The antibody Fv in this run covered a mixed surface on its target, a ribosomal protein eL8/eL30/eS12/Gadd45 domain-containing protein: the end of a central helix, the loop after it, the edge of a nearby strand and the C-terminal helix. All structures and changes in binding described here came from computation, not experiment.

Target sequence: MNNKDKALNLLGLAQRAGKLVTGQGPVLESIRSKRGYYVILAKDASPRSIKQFTDKCHSYEIALNLDYTSEEISRAIGKNRKSCSLTDRGFAKSFASLHR

Starting design: VH: QVQLKESGPGLVAPSQSLSITCTVSGFPLTFAGVHWVRQPPGKGLEWLGMMMSEGGTGYNSALKSRLSISKDNSKSQVFLKMNSLQTDDTAMYYCASGIWDDTGLQAYWGQGTSVTVSS VL: DIVMTQSPSSLAMSVGQKVTMNCKSSQSVYDSDDNTNFLAWYQQKPGQSPKLLIYFASTRASGVPDRFIGSGSGTDFTLTISSVEAEDLADYFCQQKDEDPQTFGGGTKVEIK

In silico complex, binder last:
């Protein structure tokens, strides 16, 4: 299993463990409330969404990942979503370590 | 545990290029961005740019034409390159990161590396 | 670019006195959707790297003493040291983090007399 598959599986695990928030509103709120440690946004999201999330993550010093499509993210978490946020520091560090 | 350390040439001739390396430990470069800041002797701080966790960059608009930031995630290194140095580029050069933990935002700065552009 | 102007450029205070310094931005650094001011304060002691004191205008970084108080919103910000100590001898810088370039103010030098 390659690192991309491991990372997508990690999102599924985090979802079942209650350590993932999904959807634009909840993800943006996780940034504002400092509960989100790492944001994953679909690379095929609109340019407006990419700019919004990039600007927020930059200003808040929150990690951002743009490696996956909406289809890949949705399959991994079992919902049609373009964005999610890891709310556990351990899951966030593990996810980050899979992307070199 | 988290550490950043700058390594640079010390002395550079005018019109030459500057290359500084920021070596990071305690976190992967995909988990946090790295900022570059300089400080001329006896003067204030100037933000130069940043390398974002996802690989994007931002630059100081006044320096953008001669400034380049890149990284190697596998080596935990961020690189600053500046072309066409002049004597007023003499400064202490820092790299820094902001990282969240359960107590809040932590800021980590390297000790800085001194660069002198001799004329 | 957002210009950050600090005042005064320097001041001297006796131990125990209240120190107040100001930072003004050329445009608002307040995001109303987030109810957040993207303004940080740093302390730089002689010969040292900067140290984060305050982020989001008023949140103290971990380990920063309660005597350091950040306030203000929009374009006008204040760092207050409620009862200054000898160890507070330093330069103090504000920085906006709302948009690139993330500009610093010119600094306020605090001396203890």
């Amino acid at each position: 299993m390659n690192n991309k598959d491991k990372a997508l599986n990690l999102l599924g695990l985090a979802q079942r463990a209650g350590k993932l928030v999904t959807g634009q509103g909840p993800v943006l709120e996780s940034i504002r409330s400092k509960r989100g440690y790492y944001v994953i946004l679909a690379k095929d999201a609109s340019p407006r969404s990419i700019k919004q999330f990039t600007d927020k993550c930059h200003s808040y010093e929150i990690a951002l990942n743009l490696d996956y499509t909406s289809e890949e993210i949705s399959r991994a978490i079992g919902k049609n979503r373009k964005s999610c946020s890891l709310t556990d520091r351990g899951f966030a560090k593990s996810f980050a370590s899979l992307h070199r | 545990q988290v550490q950043l350390k700058e390594s640079g040439p010390g002395l550079v001739a005018p019109s030459q290029s500057l290359s500084i390396t920021c070596t990071v430990s305690g976190f992967p470069l995909t988990f946090a961005g790295v900022h570059w800041v300089r400080q001329p002797p006896g003067k204030g701080l100037e933000w130069l740019g940043m390398m974002m966790s996802e690989g994007g960059t931002g630059y100081n608009s006044a320096l953008k034409s001669r400034l380049s930031i890149s990284k190697d995630n596998s080596k935990s290194q961020v690189f600053l390159k500046m072309n066409s140095l002049q004597t007023d580029d003499t400064a202490m050069y820092y790299c820094a990161s902001g990282i969240w933990d359960d107590t809040g935002l932590q800021a980590y700065w390297g000790q800085g590396t001194s660069v002198t552009v001799s004329s | 670019d957002i210009v950050m102007t600090q005042s005064p450029s320097s001041l001297a205070m006796s131990v125990g006195q209240k120190v107040t310094m100001n930072c003004k931005s050329s445009q608002s650094v307040y995001d109303s959707d987030d109810n957040t001011n993207f303004l940080a304060w740093y302390q730089q002691k002689p010969g040292q790297s900067p140290k984060l004191l305050i982020y989001f205008a008023s949140t103290r970084a971990s380990g920063v003493p309660d005597r350091f108080i950040g306030s203000g919103s929009g374009t006008d910000f204040t760092l207050t040291i409620s009862s200054v100590e000898a160890e507070d001898l330093a330069d103090y810088f504000c920085q906006q983090k709302d948009e690139d370039p993330q500009t610093f103010g010119g600094g306020t030098k605090v001396e203890i007399k």

Numbering runs sequentially along each chain rather than following an antibody scheme. In the starting model, VH CDR-H1 lay against the target's C-terminal helix, CDR-H2 met target His58, Ala63 and Leu64, and CDR-H3 reached target Lys34, Tyr37, Glu61 and Arg89. VL gathered around target Lys56, Ser59 and Tyr60.

The first round changed VH Ser53 to Arg, which was predicted to be severely damaging. This CDR-H2 serine had rested against target Ala63 and hydrogen-bonded to the backbone of Leu64. With arginine the complex could not be modelled reliably, so crowding by the long side chain was only a plausible explanation. The starting sequence remained the working design.

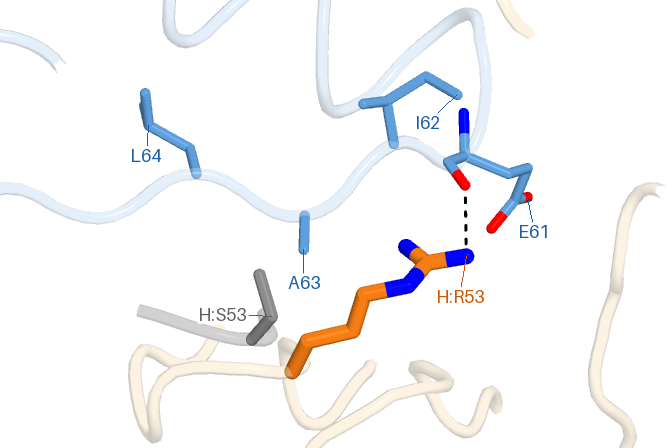
VH Ser53 to Arg near target Ala63 and Leu64, with the old side chain gray, the new one orange and target residues blue. In every panel, a dashed line is a polar contact in that particular model; the text follows the consensus of the predictions, so the two can differ.

With VH Ile99 to Ser, in CDR-H3, predicted affinity decreased. Isoleucine had only grazed target Arg89, and serine made similarly faint contact with Arg89 and Glu61. However, VH Trp100 lost its contact with target Glu61, and VL Asp100 its hydrogen bond to target His58. The isoleucine may have been supporting the loop's shape, and it was kept.

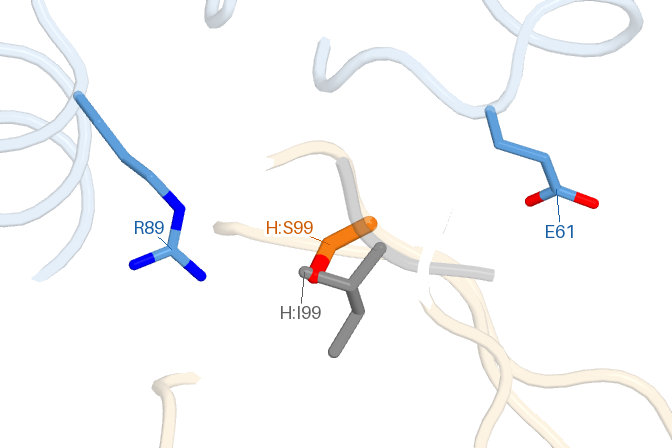
VH Ile99 to Ser, with target Glu61 and Arg89.

VH Asp101 to Tyr, further along that loop, was predicted to be tolerated. Both side chains lay against target Arg89, suggesting that a negative charge was not essential there. VH Phe31 lost contact with target Tyr38, and VH Leu105 with target Glu61. With no net gain, the aspartate stayed.

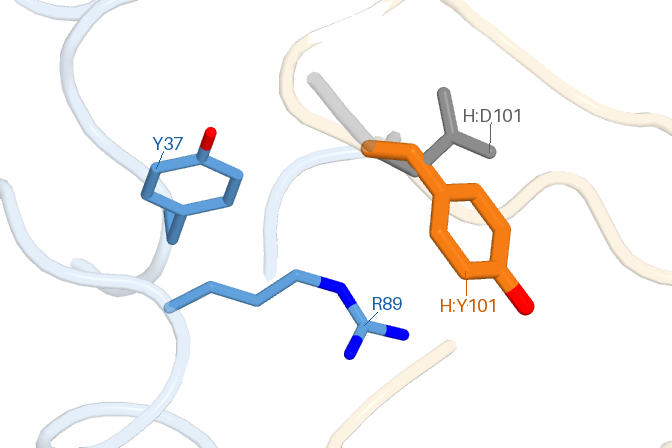
VH Asp101 to Tyr beside target Tyr37 and Arg89.

Next came VH Ala107 to Met, which was predicted to improve binding. This CDR-H3 alanine had made no consistent contact with the target, and methionine only brushed target Glu61. Around it, VH His35 and VL Lys97 settled against Glu61, while VH Trp100 lost that contact. The larger side chain probably helped indirectly, by filling space near the glutamate's partners. Met107 entered the working design.

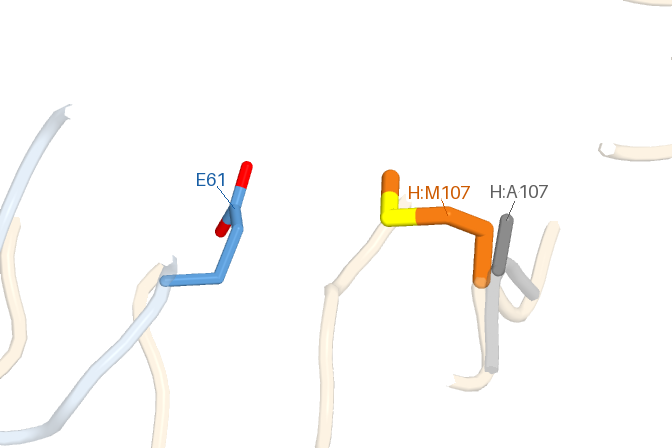
VH Ala107 to Met, shown with target Glu61.

Changing VH Pro28 to Ser in CDR-H1 left predicted affinity about the same. Proline had sat against target Ala96 and Ser97 on the C-terminal helix, whereas serine hardly reached Ala96. Elsewhere, VH Glu54 picked up a contact with target Leu66. The substitution was not carried forward.

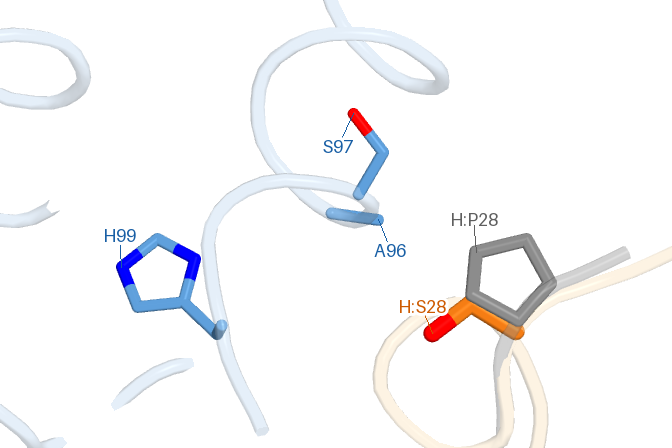
VH Pro28 to Ser near target Ala96, Ser97 and His99.

VH Pro28 to Lys was also predicted to be tolerated. Lysine kept just a glancing contact with target Ser97. Since both a small polar residue and a long charged one could stand in, the proline's packing seemed to contribute little. The working design was unchanged.

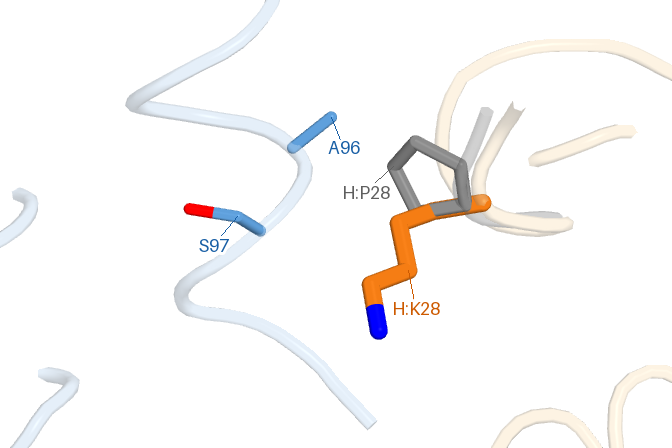
VH Pro28 to Lys, with target Ala96 and Ser97.

The following round took VH Leu105 to Asn and was predicted to impair binding sharply. This CDR-H3 leucine had packed against target Glu61, which asparagine scarcely reached. VH His35 also lost its packing against Glu61, although VH Trp100 regained contact. A nonpolar side chain may have been needed to enclose the glutamate and its polar partners, and leucine was retained.

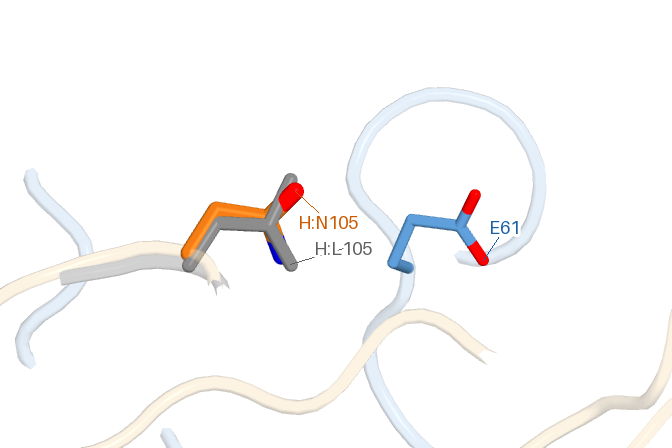
VH Leu105 to Asn next to target Glu61.

For VH Thr30 to Phe, in CDR-H1, predicted affinity decreased steeply. Both residues hydrogen-bonded to target Tyr38 through their own backbone and touched target Ala96 and His99. Phenylalanine also reached target Arg100, but lost threonine's hydrogen bond to the Ala96 backbone. A small hydroxyl-bearing residue apparently suited the end of this helix better than a bulky ring, so threonine stayed.

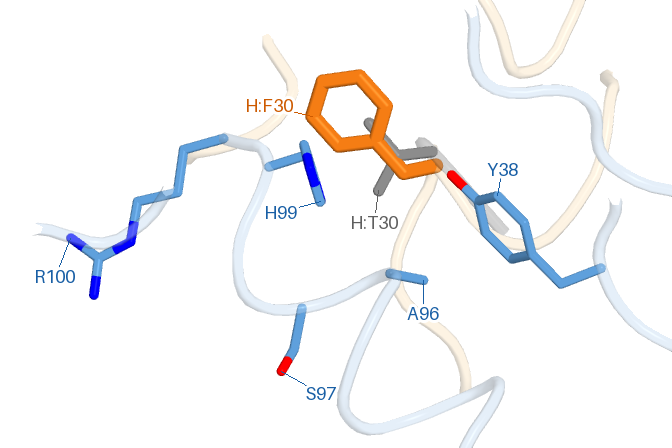
VH Thr30 to Phe among target Tyr38, Ala96, His99 and Arg100.

VH Glu54 to Phe, in CDR-H2, was predicted to make little difference. Glutamate had touched target Leu64, while the ring spread across target Thr54, Leu64 and Leu66, and VH Met107 closed in on target Glu61. The wider hydrophobic contact looked attractive but brought no predicted benefit, and it was not adopted.

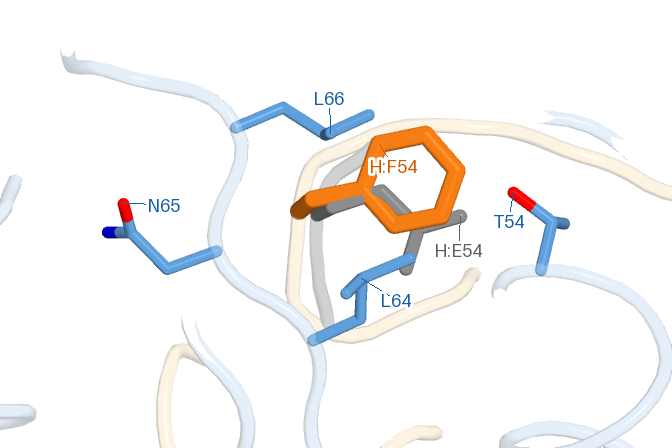
VH Glu54 to Phe, with target Thr54, Leu64 and Leu66.

VH Ser53 to Arg then came up again, now alongside Met107, and was predicted to bind far worse than the working design. This time arginine could be placed, touching target Asn65 and forming a salt bridge with Asp67, but serine's contacts with Ala63 and the Leu64 backbone were gone. VH Met52 gained a contact with target Ala63, and VH Gly56 a backbone hydrogen bond to target His58. Meanwhile VH Pro28, Thr30 and Glu54 lost their links to target Ala96, Tyr38 and Leu64, respectively. The arginine seemed to shift both loops, at a cost the salt bridge could not repay, and serine remained.

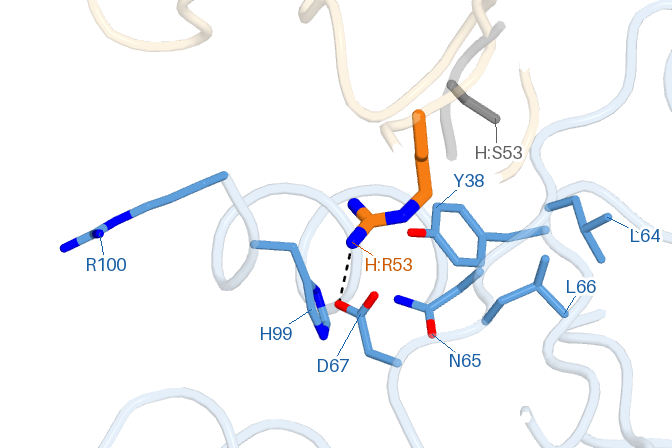
VH Ser53 to Arg near target Leu64, Asn65 and Asp67.

With VH Met52 to Tyr, also in CDR-H2, predicted affinity increased greatly. Both residues lay against target His58, but a flat aromatic ring plausibly matched the imidazole better than a flexible methionine did. Neighbouring VH Glu54 also came into contact with His58, while VH His35 lost its packing against target Glu61. Tyr52 joined Met107 in the working design.

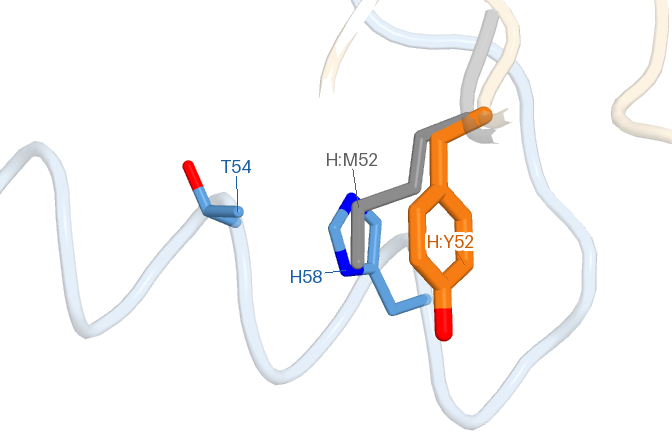
VH Met52 to Tyr beside target Thr54 and His58.

VH Tyr52 to Phe was predicted to impair binding. The ring still met target His58, though across the interface VL Thr36 lost its hydrogen bond to target Tyr60. Because only a hydroxyl had been removed, that group appeared to matter, yet it had shown no hydrogen bond to the target that would explain why. Tyrosine was kept.

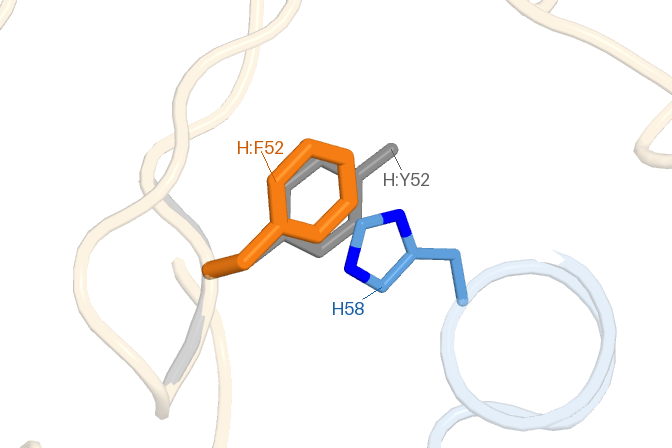
VH Tyr52 to Phe, with target His58.

Another round changed VH Tyr52 to Glu, and this was predicted to be highly damaging. Glutamate touched target His58 and even hydrogen-bonded to it, but VH Glu54 lost both its packing and its hydrogen bond there. New contacts from VH Phe31, His35 and Met50, to target Tyr38, Glu61 and His58 respectively, did not compensate. Losing the ring and putting two acids close together probably both hurt. The working design kept Tyr52.

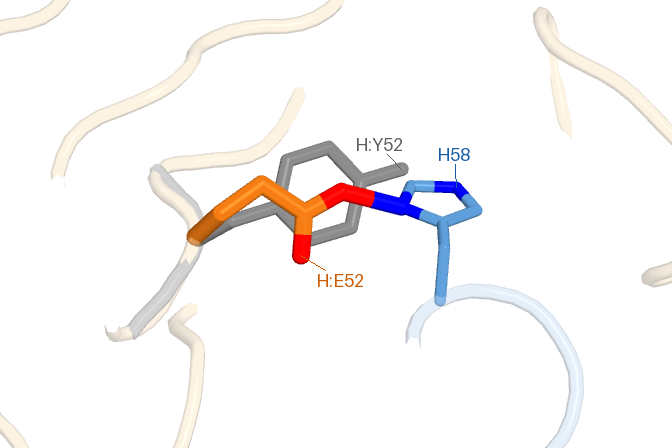
VH Tyr52 to Glu, with target His58.

VL Asp31 to Trp, in CDR-L1, was predicted to bind about as well as the working design. It traded a salt bridge with target Lys56 for packing against target Lys56, Ser59 and Tyr60. VL Asp34 also lost its salt bridge to target Arg32, and VL Thr36 its hydrogen bond to Tyr60. The added surface and lost polar bonds may have cancelled out, and aspartate stayed.

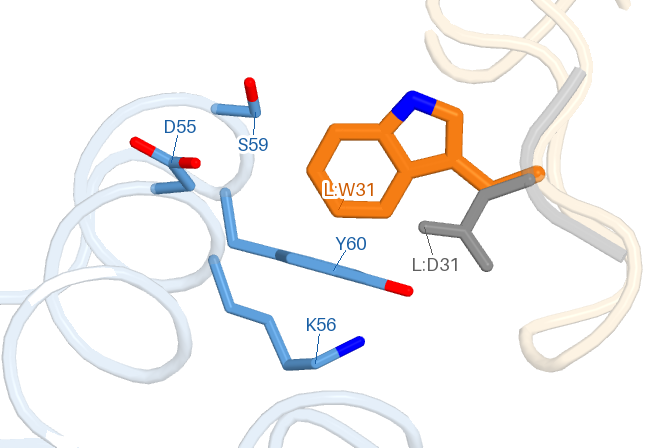
VL Asp31 to Trp near target Lys56, Ser59 and Tyr60.

VH Leu105 to Ala was predicted to be damaging. Alanine no longer held contact with target Glu61, and VL Lys97 lost its packing against Glu61 and its backbone hydrogen bond to target Ser59, although VH Trp100 gained contact with target Ile62. Together with the asparagine result, this suggested that both size and nonpolar character mattered here. Leucine remained.

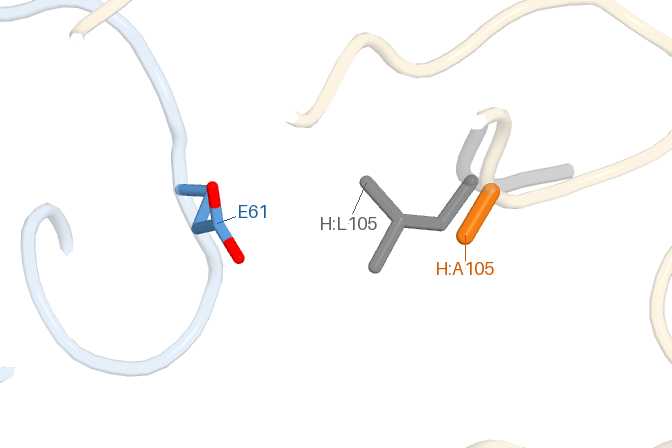
VH Leu105 to Ala, with target Glu61.

The best design overall carried VH Met52 to Tyr and VH Ala107 to Met. It was predicted to bind far better than the start, with a confidently modelled interface.

Final design: VH: QVQLKESGPGLVAPSQSLSITCTVSGFPLTFAGVHWVRQPPGKGLEWLGMMYSEGGTGYNSALKSRLSISKDNSKSQVFLKMNSLQTDDTAMYYCASGIWDDTGLQMYWGQGTSVTVSS VL: DIVMTQSPSSLAMSVGQKVTMNCKSSQSVYDSDDNTNFLAWYQQKPGQSPKLLIYFASTRASGVPDRFIGSGSGTDFTLTISSVEAEDLADYFCQQKDEDPQTFGGGTKVEIK

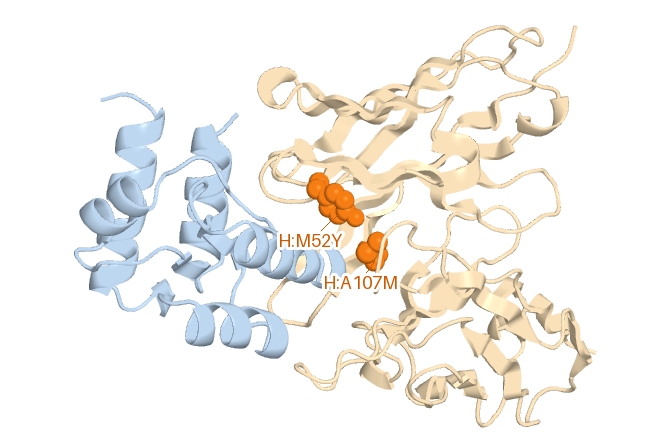
The whole final complex, with the target pale blue, the binder pale orange and the side chains that differ from the start as orange spheres.

Taken together, the predictions favored a binder centered on the target stretch from His58 to Leu64. Target His58 was best served by tyrosine at VH 52. Around target Glu61, the preferred arrangement combined polar partners, VH His35 and VL Lys97, with sizeable nonpolar residues at VH 99, 105 and 107. The small hydroxyl-bearing VH Thr30 and Ser53 suited the target backbone at Ala96 and Leu64. VH Trp100 against target Lys34 and Tyr37, VL Phe38 and Phe56 against target Tyr60, and VL Asp34 between target Arg32 and Lys56 completed the modelled interface, though none was varied.

The predictions argued against bulky residues at VH 30 or 53, an acid at VH 52, and smaller or polar residues at VH 99 or 105. VH 28, 54 and 101 and VL 31 accepted the substitutions tried, but aromatic rings at the last three brought no predicted gain.